# Side-chain swaps in a nanobody modelled against a DUF4174 protein

The target was a DUF4174 domain-containing protein from a Rhodospirillales bacterium.

Target sequence: MLWITGLLGILITSPLIGSTEVNLDLMENYLWKNRILLVFSPTQKNPHLLNQRSWISKNRPGFDDRHLLVFEIVNNNVLLRLGVSAVKHNASVLRSQFSVKKDQFRSILIGKDGTIKYDRPIPVDPCYLFGLIDLMPMRRQEIYNNSEFVGCIE

Starting nanobody, numbered sequentially along the chain: QVQLVESGGGLVQAGGSLRLSCAVSGRTSNRVAGGWFRQAPGKEREFVAGITIRKGSTYVADSAKGRFTISRDNAKNSVYLQMDSLKPEDTALYYCAAVRPERDESTGIIYFSVYWGQGTQVTVSS

The two are predicted to dock like this:
């Protein structure tokens, strides 16, 4: 590319002070404290979303034990399905940040270190999800320091 | 490239204090979070404390809560760990970590990468 537009240059430097071009609020509020499952869906009736919700509801203690927040991004709204947070998030910003089209379902797991651990266009089975999390360094530290282990419910 | 250099480790008696420093250089204009991890011989690396660079929000692991304080100096691109009331079980190699936003050029997705220093030894004697 011989030319980078001023808009592209601005986007590349969006992490500068006070910028909203690349939204860092997800990291600024949850880094080191929570793991995050982002569930993107085009509609409230999407079959993948309904399946994901059913799986999450059966496994709430396991999500809580792993400090795992669940945000649903459906149409133009962001809902905290599971966990505790007072922070409001914007659906279009999150879709842009993760390159999720409005007609697309996606499940994305973000670790406590802020890195993406899982990203698929299908719902994630909590047993698989917990298996991934339980191998992570900070999770192994949590398990070692806590004599009680909360498994998944199939 | 992002480079991290830890300093301030050493030998200290139980009950004593140490202050660890982590100087971050290279491409530091991107927002980063800072953190401290430690690894004792034969054990896995464990989280000690973390701080967000812009907001300065902190989180300290339960094993260090009330004893360790993390801070940053954005002008010096540095992160610090003040360690008080040290115990022999705090003996470990302490690693600084930095988190930087990245863009995947093929997908446009923003993700975060973690960069590590070489570590500084802390030894707490009885």
């Amino acid at each position: 590319m011989l030319w980078i537009t001023g808009l592209l240059g601005i986007l590349i430097t969006s992490p500068l002070i006070g910028s909203t071009e690349v939204n860092l609020d997800l990291m600024e509020n949850y880094l080191w404290k929570n793991r995050i499952l982002l569930v993107f869906s085009p509609t409230q009736k999407n079959p993948h979303l309904l399946n994901q919700r059913s799986w999450i509801s059966k496994n709430r203690p396991g999500f809580d034990d792993r400090h795992l927040l669940v945000f649903e991004i459906v149409n133009n709204n962001v809902l905290l399905r599971l966990g505790v947070s007072a922070v409001k998030h914007n659906a279009s910003v999150l879709r842009s940040q993760f390159s999720v089209k409005k007609d697309q379902f996606r499940s994305i797991l973000i670790g406590k270190d802020g890195t993406i651990k899982y990203d698929r266009p299908i719902p994630v089975d909590p047993c698989y999800l917990f298996g991934l999390i339980d191998l992570m360094p900070m999770r192994r530290q949590e398990i070692y320091n806590n004599s009680e282990f909360v498994g998944c419910i199939e | 490239q992002v480079q991290l250099v830890e300093s301030g480790g050493g030998l200290v008696q139980a009950g004593g204090s140490l202050r660890l420093s982590c100087a971050v250089s290279g491409r530091t204009s991107n927002r980063v979070a800072g953190g401290w991890f430690r690894q004792a011989p034969g054990k896995e690396r464990e989280f000690v404390a973390g701080i967000t660079i812009r907001k300065g929000s902190t989180y300290v692991a339960d094993s260090a809560k009330g004893r360790f304080t993390i801070s940053r100096d954005n002008a010096k691109n540095s992160v610090y760990l003040q360690m008080d009331s040290l115990k022999p079980e705090d003996t470990a190699l302490y690693y600084c970590a930095a988190v930087r936003p990245e863009r995947d050029e093929s997908t446009g997705i923003i993700y975060f990468s973690v960069y590590w220093g070489q570590g500084t030894q802390v030894t707490v004697s009885s």

All structures and changes in binding described here were computed, and none was measured.

## CDR1, CDR2 and the target surface from E28 to K33

Step 1 combined A33F in CDR1 with P101V in CDR3. A33 had rested against target L31, while P101 had no stable contact. The variant ranked worse than the starting design, which remained the baseline. It could not be placed reliably on the target, but a phenyl ring may have been too bulky beside L31.

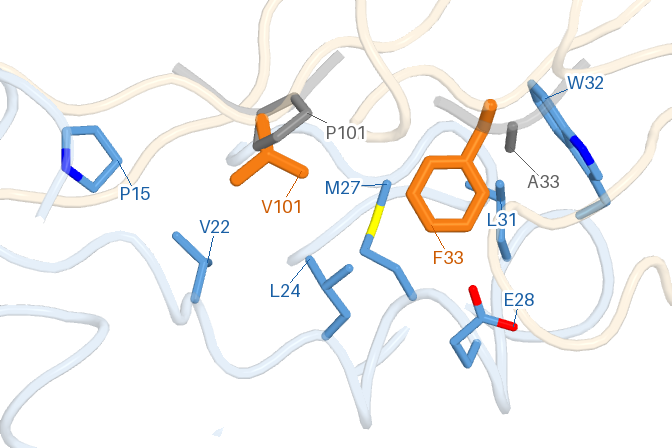
A33F and P101V, with old side chains in gray, new ones in orange and target residues, including L24, L31 and W32, in blue. Each close-up shows one of several predicted models, with close polar atoms joined by dashes; a bond that most other predictions lack is treated as absent in the text.

Step 2 paired R31F in CDR1 with S57D in CDR2. R31 had no consistent partner, and S57 only grazed target E28. Computed binding went down. Without a dependable model of the complex, the loss could not be traced to either swap.

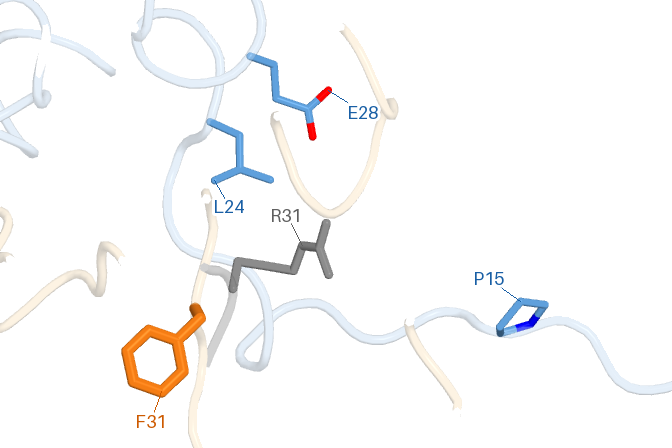
R31F with target P15, L24 and E28.

Step 3 introduced K55R in CDR2 and P101S in CDR3. K55 had lain against target E28 and shared a backbone hydrogen bond with it, whereas P101 lacked a regular partner. The variant was predicted to bind worse. Its placement was uncertain, so contacts offered no explanation.

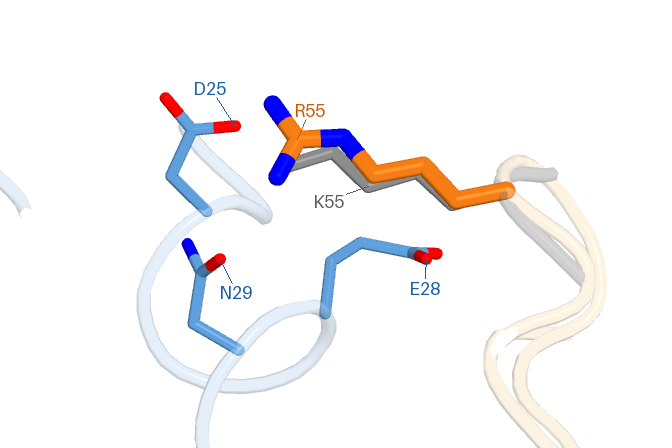
K55R laid onto the baseline pose, with target D25, E28 and N29.

Step 4 made two CDR2 swaps, K55Y and Y59I. K55 had engaged target E28, and Y59 had leaned on target W32 and K33. The ranking was essentially unchanged, and the baseline was kept. Although the pose shifted, both new residues preserved the old contacts, suggesting that these did not strictly require lysine and tyrosine.

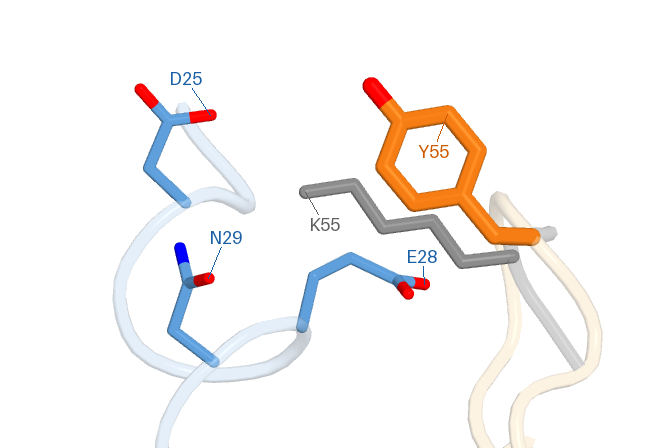
K55Y with target D25, E28 and N29.

## The CDR3 patch and the surroundings of target W32

Step 5 was the single CDR3 swap I109M. I109 had made only glancing contact with target Q97, F98, S99, R106, I116 and D119. Computed binding went up, and M109 entered the baseline. The methionine settled against target F98 and I116, probably because its longer, unbranched chain reached these hydrophobic residues more easily.

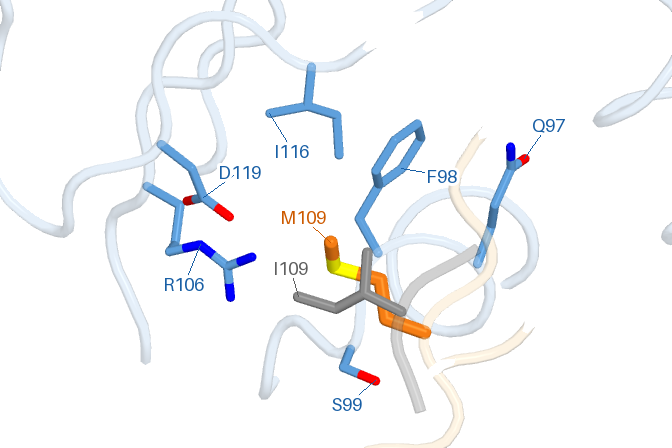
I109M with target Q97, F98, S99, R106, I116 and D119.

Step 6 changed adjacent CDR3 residues through F112L and S113P. F112 had pressed against target M27 and G114, and S113 had brushed target T115. The variant ranked far worse. In a shifted pose, L112 met target L24 and M27 but not G114, and P113 had no lasting contact. Despite gains elsewhere, binder V99 lost target W32 and binder T107 lost its backbone hydrogen bond to target S99. Either the missing ring or proline's backbone constraint could have disturbed the loop.

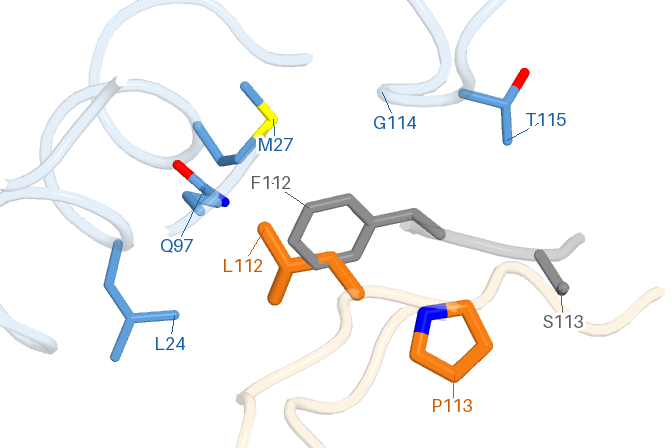
F112L and S113P with target L24, M27, Q97, G114 and T115.

Step 7 combined A33T and Y59F. In the baseline, A33 sat against target L31 and W32, and Y59 against target W32 and K33. This pair was predicted to bind worse. F59 retained both partners, but T33 only skimmed L31, while binder I53 and R54 gained backbone hydrogen bonds to target E28. Branched threonine may have fitted poorly, although the lost tyrosine hydroxyl could also have mattered.

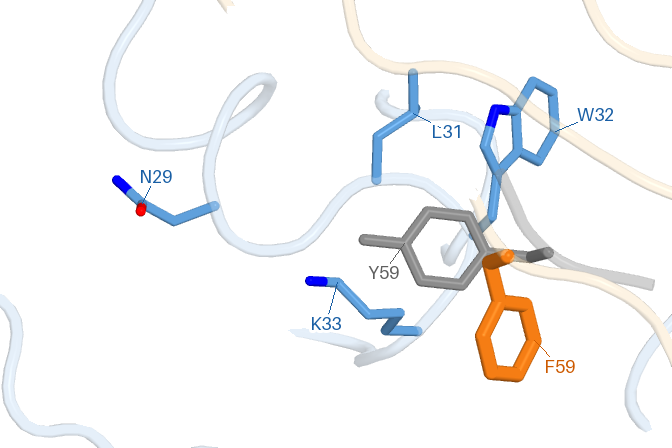
Y59F with target N29, L31, W32 and K33.

Step 8 introduced I53L in CDR2 and S113T in CDR3. The old residues had lightly touched target E28 and T115, respectively. The variant ranked better, and both swaps were carried forward. L53 had no persistent contact and T113 remained at the margin of T115, so the contacts did not explain the gain.

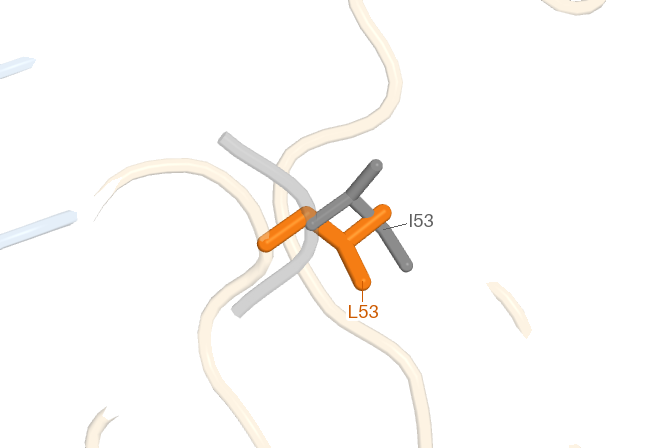
I53L, with no target residue near enough to be drawn.

Step 9 paired G34L in CDR1 with T107V in CDR3. G34 had formed a backbone hydrogen bond with target W32, and T107 another with target S99. Computed binding went down sharply. No trustworthy pose emerged, though a large side chain in place of glycine may have obstructed the approach to W32.

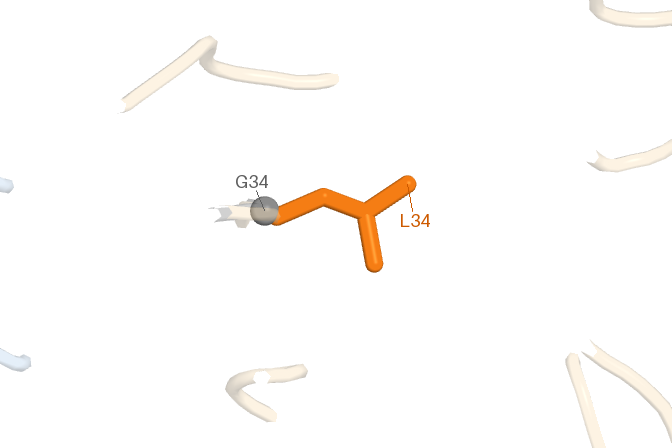
G34L laid onto the baseline pose, with no target residue near enough to be drawn.

## CDR3 along target M27, Q97 and D113

Step 10 made the swaps F112M and V114S. F112 had covered target L24, M27 and G114, and V114 had rested on target D113. The design ranked worse. M112 kept the same partners, whereas S114 scarcely reached D113. The smaller, polar serine plausibly cost some packing, and flexible methionine may have been an imperfect substitute for a flat ring.

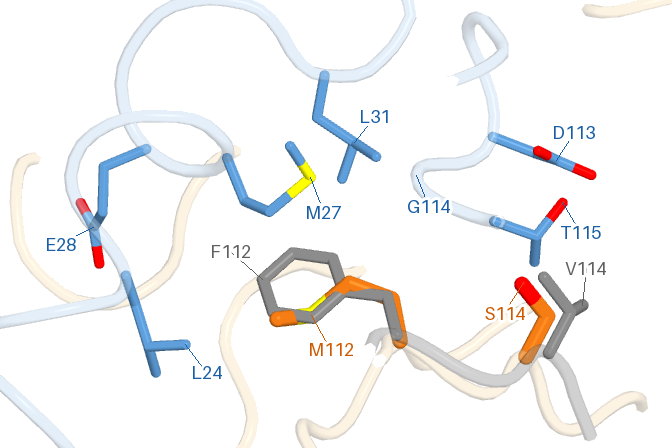
F112M and V114S with target residues including L24, M27, D113 and G114.

Step 11 shortened one side chain with I110V. I110 had lain against target Q97, with a hydrogen bond joining their backbones. Computed binding held roughly level, and I110 was retained. V110 kept that bond and made its packing contact with target V22, while binder F112 lost target L24. The tolerance probably reflected a main-chain bond that either residue could supply.

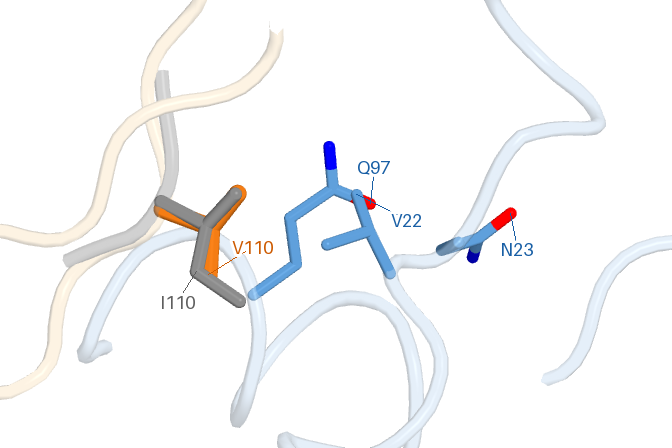
I110V with target V22, N23 and Q97.

Step 12 combined the reversion M109I with T113A. M109 had nestled against target F98 and I116, and T113 had grazed target T115. The variant was predicted to bind far worse. It could not be positioned with confidence. A cost for removing methionine agreed with step 5, but the share due to T113A was unknown.

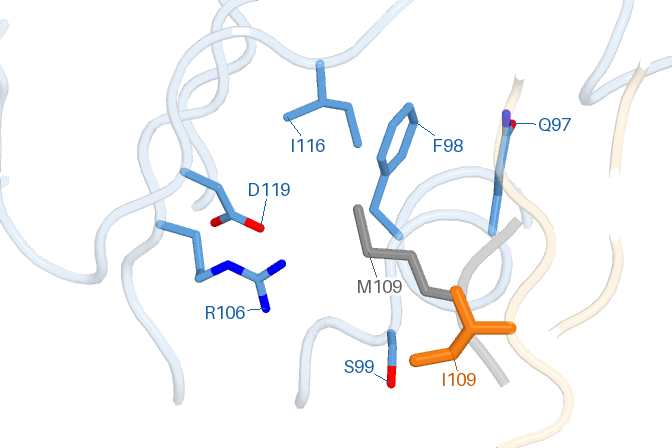
M109I laid onto the baseline pose, with target residues including F98, S99 and I116.

Step 13 introduced V99A and F112N. V99 had contacted target W32, and F112 had spanned target L24, M27 and G114. Computed binding went down steeply. A99 no longer reached W32 and only brushed target M27 and D113. N112 met target M27, G114 and T115 and hydrogen-bonded to the G114 backbone, while binder Y111 gained target I116. These additions apparently could not make up for the lost hydrophobic bulk.

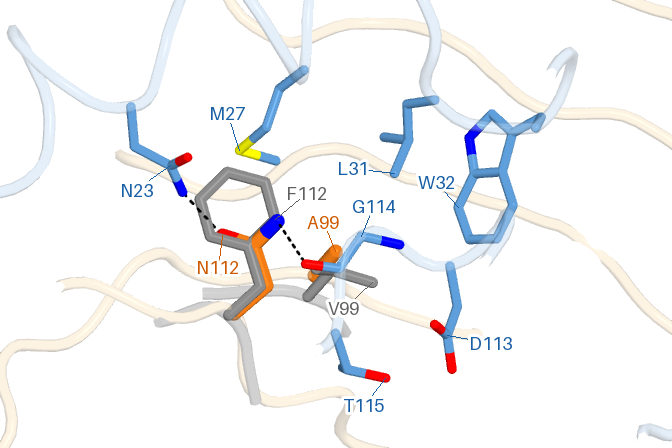
V99A and F112N with target residues including M27, W32, D113, G114 and T115.

## CDR1 and CDR2 around target L31 and W32

Step 14 tested G34Y alone, replacing the glycine whose backbone hydrogen-bonded to target W32. The variant ranked far worse. Y34 lost the bond and kept only faint contact with W32, and binder V114 parted from target D113. Together with step 9, this suggested that a bulky residue here prevented the backbone from lying close to W32.

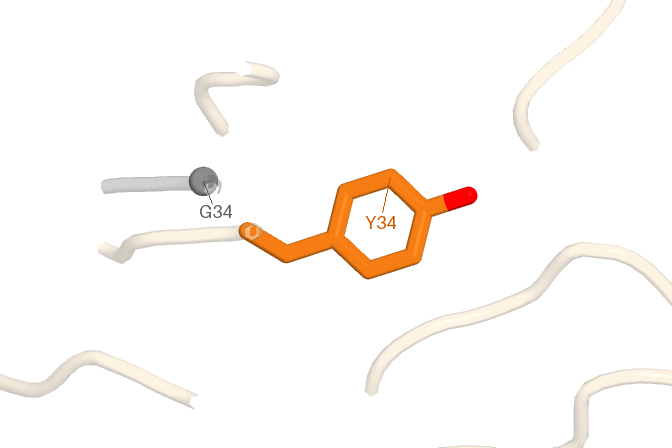
G34Y, with no target residue near enough to be drawn.

Step 15 paired A33G with S57D. In this baseline, A33 only skimmed target L31 and W32, and S57 had no regular partner. The variant was predicted to bind better and became the baseline. G33 grazed L31 and D57 made no sustained contact, leaving the gain without a direct explanation. Glycine may have eased the local fit, but the aspartate, also present in step 2, was never tested alone.

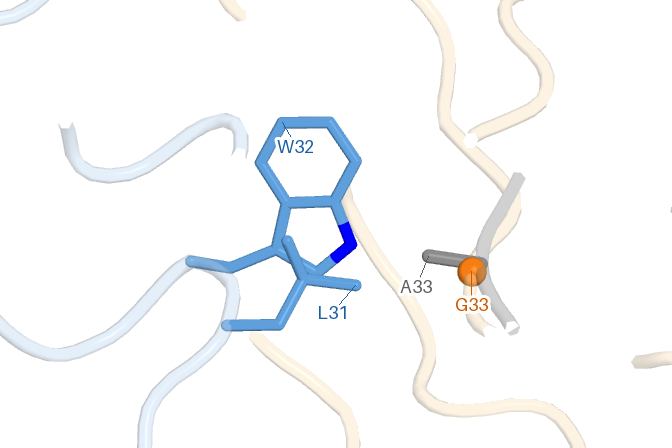
A33G with target L31 and W32.

Step 16 combined I51P and Y59R in CDR2. I51 had formed a backbone hydrogen bond with target W32, and Y59 had lain against target W32 and K33. Computed binding went down markedly, and the pose was unreliable. Proline may have distorted the backbone, or arginine's positive charge may have been unfavorable beside K33.

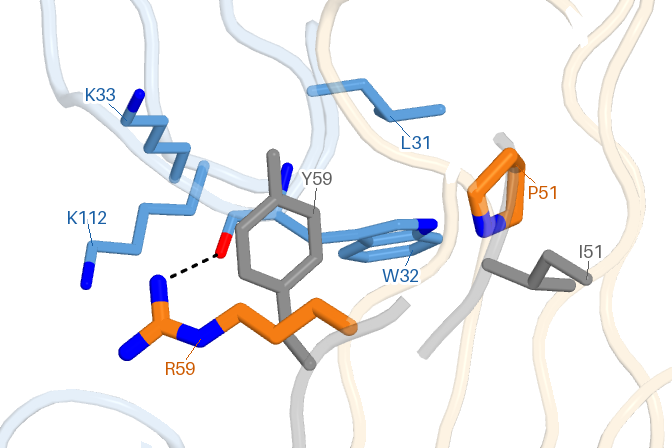
I51P and Y59R with target L31, W32, K33 and K112.

Step 17 was the single swap G33S, at a glycine in light contact with target L31. The design ranked far worse. S33 sat against L31 and hydrogen-bonded to target W32, but binder I51 lost its backbone bond to W32. Binder R54 also lost its salt bridge to target E28, although it and binder T52 gained hydrogen bonds there. Even this small side chain seemed to displace interactions worth more than those it added.

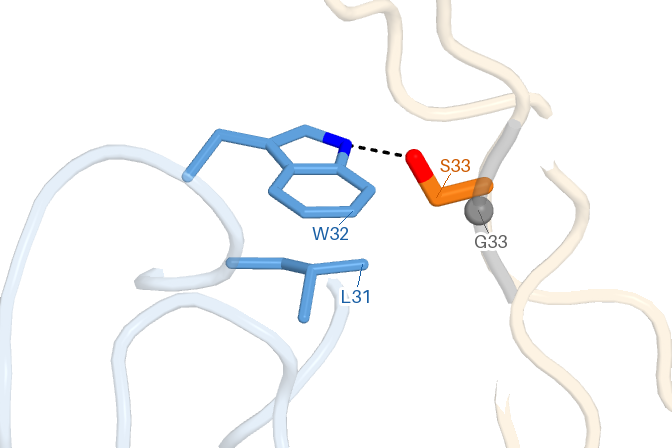
G33S with target L31 and W32.

## The whole interface

The best design was the baseline from step 15, which carried A33G, I53L, S57D, I109M and S113T. It ranked far better than the start, and its interface was predicted with confidence.

Final sequence: QVQLVESGGGLVQAGGSLRLSCAVSGRTSNRVGGGWFRQAPGKEREFVAGITLRKGDTYVADSAKGRFTISRDNAKNSVYLQMDSLKPEDTALYYCAAVRPERDESTGMIYFTVYWGQGTQVTVSS

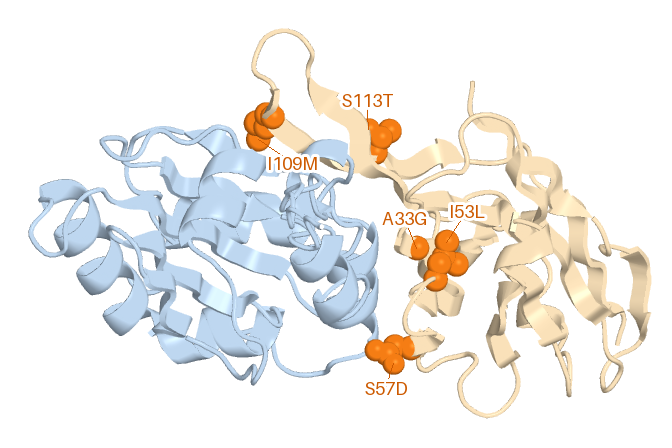
The final complex, with the target in pale blue, the binder in pale orange and side chains that differ from the start as orange spheres.

The predictions favored a binder that enclosed target W32, using the aromatic or hydrophobic side chains of F37, F47, Y59 and V99 and backbone hydrogen bonds from G34 and I51. Glycine was favored at binder positions 33 and 34. Charged residues completed this region in the model, with salt bridges from binder R54 to target E28 and from binder E44 to target R140, although neither position was varied.

In CDR3, the predictions favored a long, flexible hydrophobic residue at 109 against target F98, an aromatic ring at 112 over target L24 and M27, and valines at 99 and 114. The evidence for 99, 112 and 114 came only from paired swaps. Position 110 accepted isoleucine or valine, each keeping the backbone bond to target Q97.

The changes to avoid, by these predictions, were bulk at binder position 34 and serine at 33 and, less certainly, larger residues at 33, proline at 51 or 113, and smaller or polar replacements at 99, 112 and 114. New hydrogen bonds did not rescue computed binding when existing contacts around target W32 were lost.